# Substitutions in a nanobody against a Halomonas thioesterase domain

Target, a putative thioesterase domain-containing protein from Halomonas: MVGALGITHMAREGDSLTWQLVLAPSLNDKGTGFGGALTAQTTLLGWCWVTLWLRERGLARDVVVAESRQRFHAPVTGDYRLICTPQDPQGPDALAERLRERGKGRIALDQSLYCGDTLCLRATGSYAVLPEA

Starting nanobody binder, with residues numbered sequentially: QVQLQESGGGLVQAGGSLRVSCAASGRTSRFNAMAWFRQAPGKEREFLAAMFLDVIAFYGDSVRGRFTISRDYAKNSVDLQLDGLRPEDTAVYYCAADGGSVGVISAGGFGYWGQGTQVTVSS

The predicted pose of the binder on its target:
């Protein structure tokens, strides 16, 4: 699934991480995006967000998804974007402080899926940075 | 210090398959992306595929569906499986690595390059 996701572009801007994707690899039998695949993509994008954030700080830690929730608003009928941002703008700073104090921490991230101008899916998740082994 | 070594090139008949591999040596544990490019005589280098954070694959338009990038943990390599080869796939195939941000990648965005491995597809 990861190698077949159809990601064509990635960009990082400020605290946002955005993917552009073609729909075809994620089609269901109704010609729209398969919800299981779209859900997995939101989670993977969140994992990528934290992993990149850690690497910028010289850290190599295990990252796991602790919780995730998705709400579908509309069918995905064409190529799309996924955008990941911190749920709280202060979340990255709080994570950095927690890592200094405790060697572990969590951050809440949001993902939004747009097909054109239509918001089709919102996701939220809690991502845990595990302590060093 | 960082060295990239391609292997697996060779001569193959049209319709055939090859697997090219890229191994990194030196202090290499923190590349954000490793990628495959190719260059045919008289042409510019062409992006084929990239592996981001060891798990996310990106593909160039011309090879989507025919080439597959993967991480081989046993060999500690990033491999490109070349299927359905055609004479126009004849080129030198290059491995590249970058430690920075990624997007749609041009050759100018990668700082480490291998020497290349020749792939020749006969009709």
């Amino acid at each position: 699934m990861v190698g077949a996701l159809g990601i064509t572009h990635m960009a990082r801007e400020g605290d946002s991480l955005t993917w552009q994707l073609v729909l075809a690899p994620s089609l269901n039998d109704k010609g729209t995006g398969f919800g299981g695949a779209l859900t997995a993509q939101t989670t993977l994008l969140g994992w990528c967000w934290v992993t990149l954030w850690l690497r910028e700080r010289g850290l190599a830690r295990d990252v796991v998804v602790a919780e995730s929730r998705q709400r579908f608003h509309a069918p995905v009928t064409g190529d799309y974007r996924l955008i990941c941002t911190p749920q709280d703008p202060q979340g990255p700073d709080a994570l950095a402080e927690r890592l200094r104090e405790r060697g572990k921490g969590r951050i809440a991230l949001d993902q939004s899926l747009y097909c054109g101008d239509t918001l089709c899916l919102r996701a939220t998740g809690s991502y845990a940075v595990l302590p060093e082994a | 210090q960082v060295q990239l070594q391609e292997s697996g090139g060779g001569l193959v008949q049209a319709g055939g398959s090859l697997r090219v591999s890229c191994a990194a040596s030196g202090r290499t544990s923190r590349f954000n992306a490793m990628a495959w490019f190719r260059q045919a005589p008289g042409k510019e280098r062409e992006f084929l595929a990239a592996m981001f954070l060891d798990v996310i694959a990106f593909y160039g338009d011309s090879v989507r569906g025919r080439f597959t990038i993967s991480r081989d943990y046993a060999k500690n390599s990033v491999d490109l499986q070349l299927d359905g080869l055609r004479p126009e796939d004849t080129a030198v195939y290059y491995c590249a690595a970058d430690g920075g941000s990624v997007g749609v990648i041009s050759a100018g965005g990668f700082g480490y390059w291998g020497q290349g491995t020749q792939v020749t597809v006969s009709s």

All structures and outcomes here come from a prediction model rather than measurement, and real binding may differ.

1. Q: In the starting binder, F52 in CDR2 rests against target M10 and L52, while V102 in CDR3 only grazes M10. Can F52G with V102G be regarded as beneficial for engagement of the target? A: No, the pair is predicted to be severely detrimental, and the starting design stays. The model cannot place this variant reliably. Glycine removes hydrophobic surface and loosens the backbone, and either effect could matter.

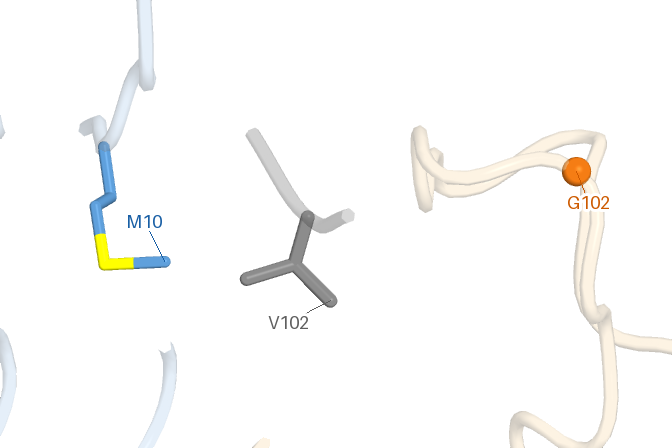
V102G is overlaid on the earlier pose near target M10, with the old side chain gray, the new one orange and target residues blue. Only one of the repeated predictions is pictured each time, with dashes for its possible hydrogen bonds; only those that persist from model to model count as bonds in the text.

2. Q: Besides F52, the binder's CDR2 offers I56 to target W19, L44 and C48, and F58 to target I7, H9 and M10. Would you expect F52V, I56L and F58S together to destabilise the complex? A: No, stability likely stays about the same, and they are not kept. V52 still reaches M10, and L56 keeps the isoleucine's partners. S58 touches I7 and hydrogen-bonds to its backbone, while binder I105 gains contact with target T8. Neither aromatic ring seems essential, though gains may be masking losses.

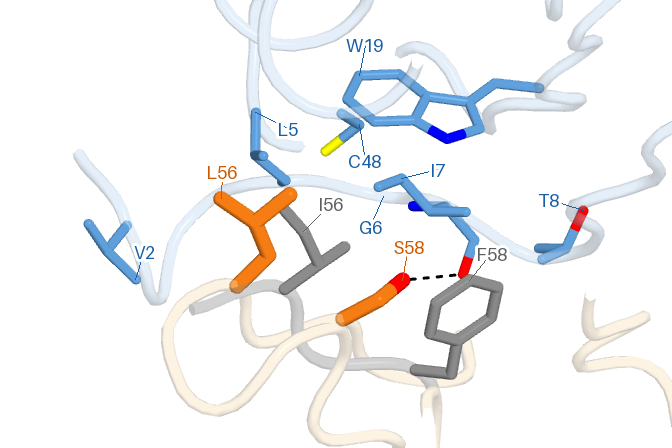
I56L and F58S are shown with target residues including I7, T8, W19 and C48.

3. Q: Binder F31 in CDR1 brushes target R55, and binder L53 in CDR2 lies against helix residues C48, T51, L52 and R55. Is the F31I, L53P variant a stronger or weaker binder than the best design so far? A: Much weaker, by prediction, so it is set aside. No dependable binding arrangement emerges. Proline would shorten the reach toward the helix and constrain the loop, making it the likelier cause, but F31I cannot be excluded.

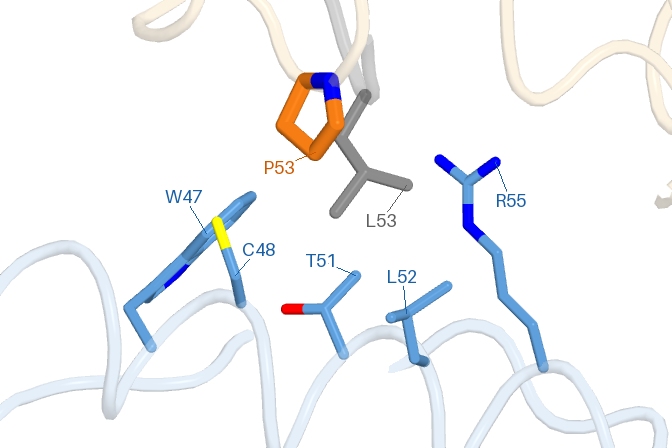
L53P is overlaid on the earlier pose beside target W47, C48, T51, L52 and R55.

4. Q: Binder L53 meets the target helix, while F58 covers target I7, H9 and M10. How does combining L53G and F58Y change affinity? A: It probably lowers it sharply, and the starting design remains ahead. The model finds no convincing complex. Glycine gives up the leucine's hydrophobic contacts, and tyrosine adds a hydroxyl that may be hard to accommodate. Their effects cannot be separated.

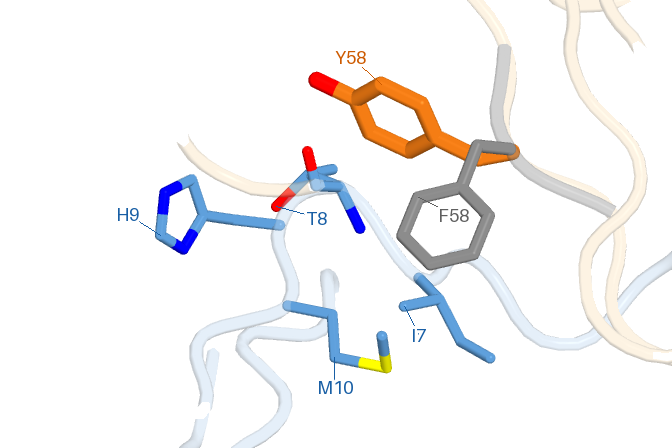
F58Y is overlaid on the earlier pose beside target I7, T8, H9 and M10.

5. Q: Binder Y59 in CDR2 lightly touches target G3 and I7, and V104 in CDR3 leans on target H9. Is the effect of Y59S with V104L on affinity positive, negative or null? A: Roughly null in the prediction, and neither is adopted. S59 makes no persistent contact, L104 only skims M10, and binder F52 picks up target C48. The original side chains at 59 and 104 may contribute little in this design.

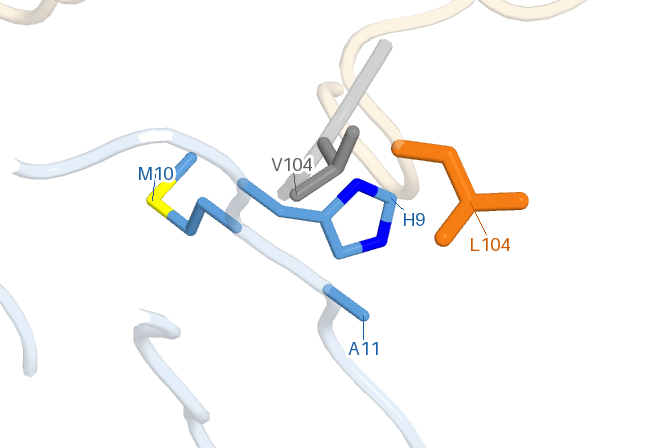
V104L is shown near target H9, M10 and A11, with the old binder overlaid on the new pose.

6. Q: Binder F52 sits between target M10, on a strand, and target L52, on a helix. Can F52L alone be regarded as beneficial for engagement? A: Yes, it is predicted to be highly beneficial, and this becomes the best design so far. The new leucine keeps only the M10 contact, but binder G103 gains a backbone-to-backbone hydrogen bond with target R12. Leucine is hydrophobic and less bulky than phenylalanine, which plausibly lets CDR3 settle against the target strand.

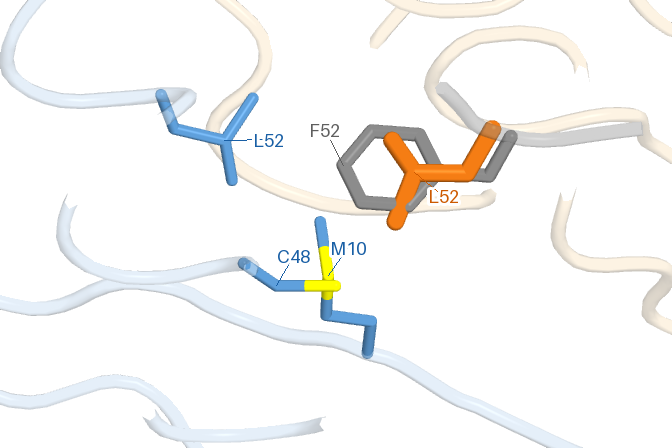
F52L is shown with target M10, C48 and L52.

7. Q: In the F52L design, binder V55 in CDR2 touches target W47, F58 touches I7, H9 and M10, and V104 now touches A11. Would you expect V55M, F58L and V104T to destabilise the complex? A: No, the complex is likely stabilised, and all three are carried forward. Each new residue keeps its predecessor's partners, while binder F31 loses a backbone hydrogen bond to target R55. Flexible methionine may fit the tryptophan more closely, or leucine may suit the strand, but the contacts do not explain the gain or single out a substitution.

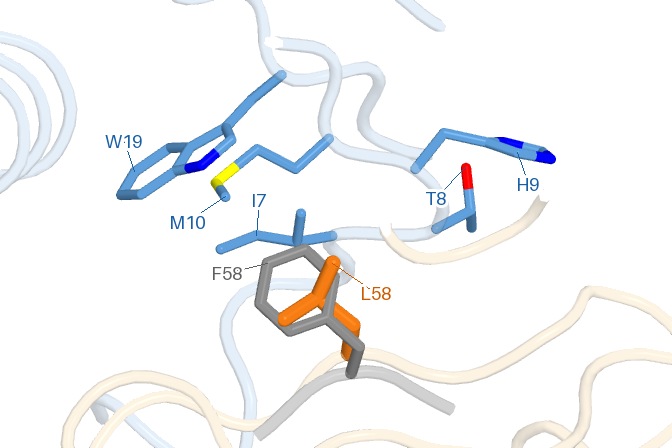
F58L is shown with target I7, T8, H9, M10 and W19.

8. Q: Binder R30 in CDR1 lies near the similarly charged target R55. Binder L53 contacts target W47, T51 and L52, and L58 contacts I7, H9 and M10. Is the R30K, L53A, L58F variant stronger or weaker than the best design so far? A: It is predicted to be far weaker and is dropped. Its placement on the target is uncertain. Lysine preserves the positive charge, and earlier designs accommodate F58, so suspicion falls on alanine's short reach. The same uncertainty accompanies proline and glycine at 53, though none of these changes is made alone.

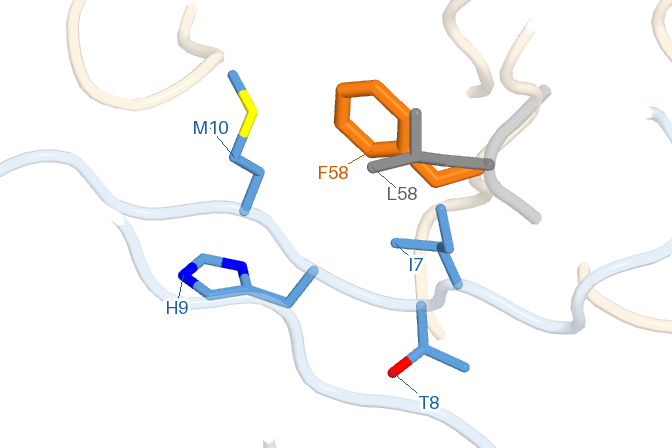
L58F is shown with target I7, T8, H9 and M10.

9. Q: Binder L52 rests on target M10, and T104 on target A11. How does the pair L52F and T104V change affinity? A: It probably lowers it greatly, so L52 and T104 stay. F52 touches target M10, C48 and L52, V104 only grazes the stretch from H9 to A11, and binder N32 loses its packing against target R55. Given design 6, the bulky ring is the likelier cause, although valine may contribute. Touching more residues need not mean fitting better.

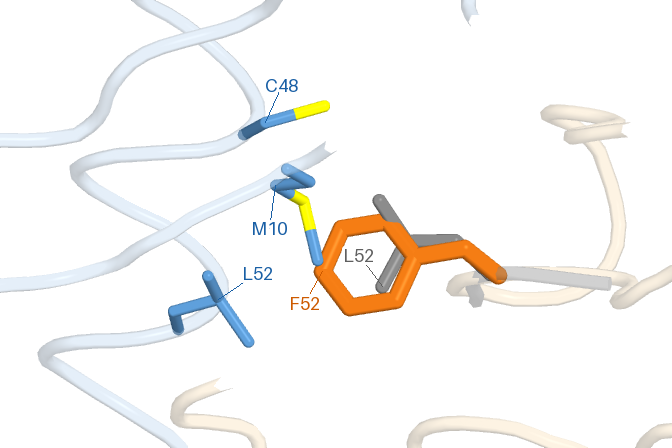
L52F is shown with target M10, C48 and L52.

10. Q: Binder T104 sits against A11 on the target strand. Is the effect of T104M alone positive, negative or null for affinity? A: Negative, according to the model, and threonine is retained. M104 makes only glancing contact with H9, M10 and A11. A long side chain may be harder to seat here, although the neutral result for the design containing L104 suggests that the cost depends on the surroundings.

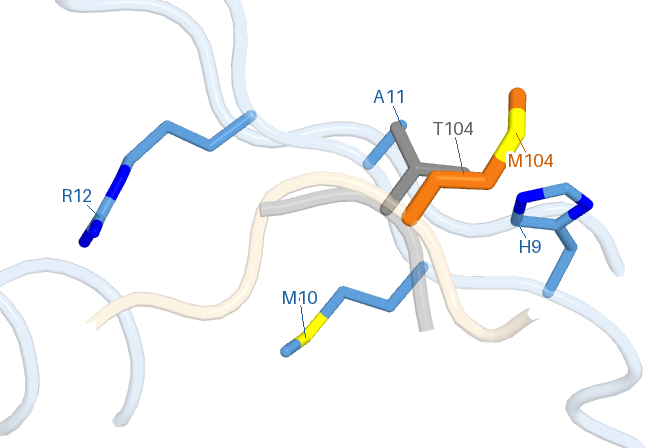
T104M is shown with target H9, M10, A11 and R12.

11. Q: Binder N32 in CDR1 touches target L52 and R55 and hydrogen-bonds to R55. Binder G103 in CDR3 pairs its backbone with that of target R12. Can N32L with G103R be regarded as beneficial for engagement? A: Yes, the prediction improves, and this is now the best design so far. L32 gives up the hydrogen bond but lies against target L52, R55 and E56. R103 keeps the backbone pairing and adds a side-chain hydrogen bond to R12's backbone. Elsewhere, binder M55 forms a backbone hydrogen bond with target V2, S101 meets target E56, V102 meets target M10, and R30 is no longer close to target R55. Broader packing and less charge repulsion may both help, but neither substitution can be credited alone.

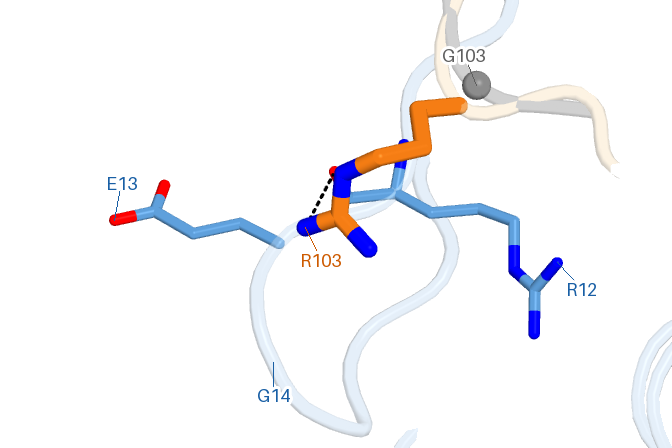
G103R is shown with target R12, E13 and G14.

12. Q: Binder Y59 now shares a backbone-to-backbone hydrogen bond with target I7. Would you expect Y59T to destabilise the complex? A: No, stability is likely about unchanged, and tyrosine stays. T59 makes the same bond, which needs no aromatic ring. Binder R103 loses its side-chain bond to target R12 without evident cost, suggesting that this extra bond is dispensable.

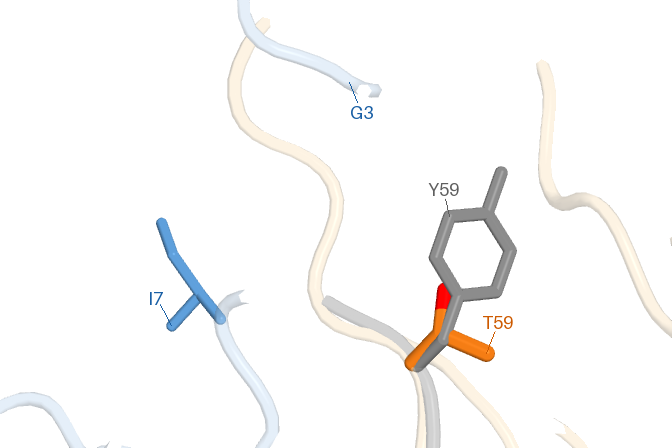
Y59T is shown with target G3 and I7.

13. Q: Binder I56 nestles among target V2, W19, L44 and C48. Is the I56M variant stronger or weaker than the best design so far? A: Weaker, the model predicts, so it is not kept. M56 trades C48 for I7. The backbone bond between binder M55 and target V2 disappears, as do the contacts of binder L58 with H9 and V102 with M10. This hydrophobic site may prefer a compact, branched side chain, consistent with leucine preserving the contacts in design 2.

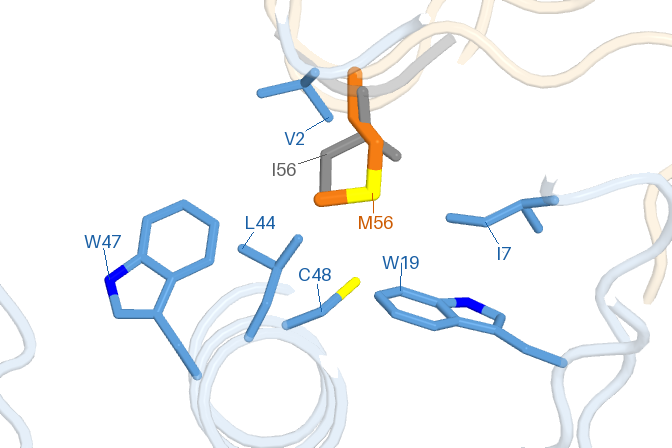
I56M is shown with target V2, I7, W19, L44, W47 and C48.

14. Q: Binder L53 lies against target W47, T51 and L52. Binder I105 in CDR3 both touches target M10 and pairs with its backbone. How does L53I with I105Q change affinity? A: It probably lowers it, and both are discarded. The binder shifts, bringing I53 to M10 and C48 and leaving Q105 just brushing I7. Binder L32 moves from target R55 toward M10, A11 and R12, while the M55 bond to V2 and the L58 contact with I7 are lost. Altered branching at 53 or polarity at 105 could each unsettle the fit.

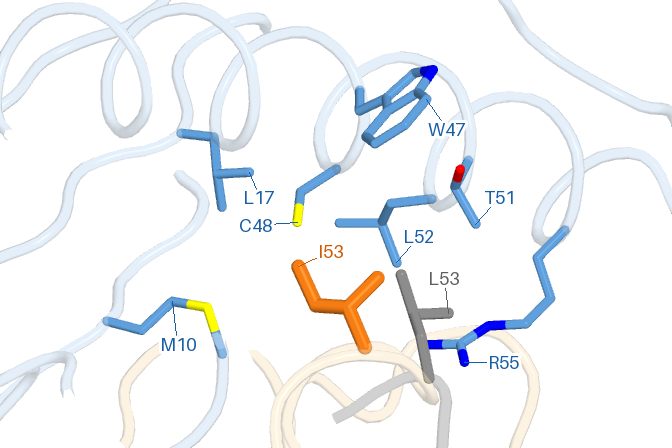
L53I is shown with target residues including M10, W47, C48, T51 and L52.

15. Q: In the current design, binder T104 only skims target H9, M10 and A11. Is the effect of T104S on affinity positive, negative or null? A: Essentially null in the model, so threonine stays. S104 rests against A11, while binder V102 loses contact with M10. Threonine's extra methyl group appears unnecessary here.

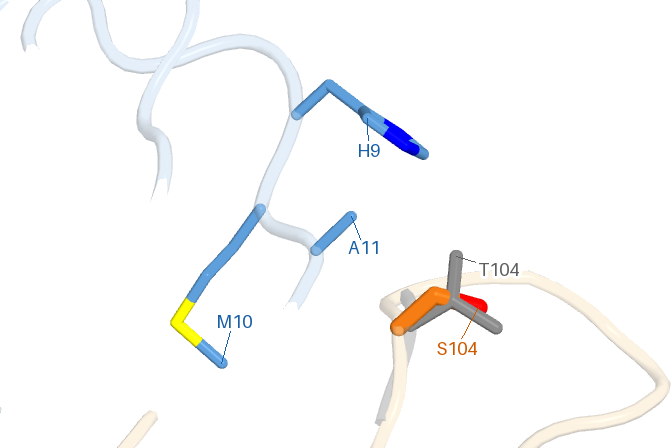
T104S is shown with target H9, M10 and A11.

16. Q: Binder S106 in CDR3 has no lasting contact with the target. Can S106F be regarded as beneficial for engagement? A: No, it is predicted to be strongly detrimental, and serine is retained. F106 reaches target H9 and M10, but hydrogen bonds from binder M55 to target V2 and from binder S101 to target E56 are lost. The ring may wedge into the interface and disturb its neighbours.

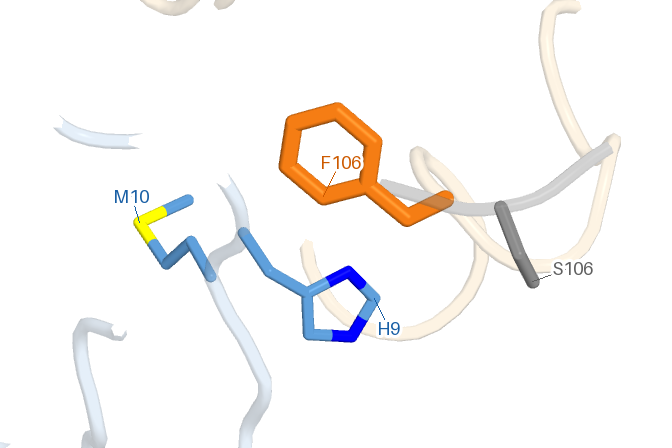
S106F is shown with target H9 and M10.

The best design overall is design 11, which carries N32L, F52L, V55M, F58L, G103R and V104T. It is predicted to bind far better than the start, with a confidently modelled interface.

Final sequence: QVQLQESGGGLVQAGGSLRVSCAASGRTSRFLAMAWFRQAPGKEREFLAAMLLDMIALYGDSVRGRFTISRDYAKNSVDLQLDGLRPEDTAVYYCAADGGSVRTISAGGFGYWGQGTQVTVSS

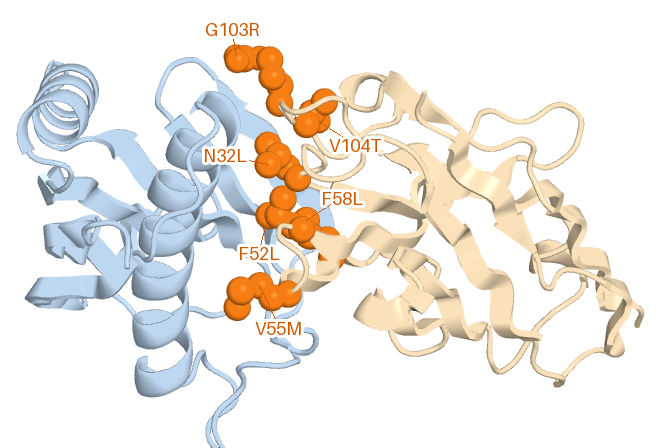
The final complex is shown with the target pale blue, the binder pale orange and side chains that differ from the start as orange spheres.

For this target, the predictions favor a hydrophobic CDR2 with well-fitted aliphatic side chains. Leucine at binder position 52, against target M10, is the clearest single gain. Binder L53 covers target W47, T51 and L52, and I56 fills the site around V2, W19, L44 and C48. Binder M55 against W47, L58 against I7 and H9, and L32 against the helix complete the packing, though their benefits appear only in combinations.

The predictions also favor keeping the backbone hydrogen bonds from binder M55, Y59, R103 and I105 to target V2, I7, R12 and M10, respectively. Position 59 tolerates threonine, and a small serine or threonine suits 104. They disfavor phenylalanine at 52 or 106 and methionine at 56 or 104. Replacing L53 or making I105 polar also looks risky, although that evidence comes from combined substitutions.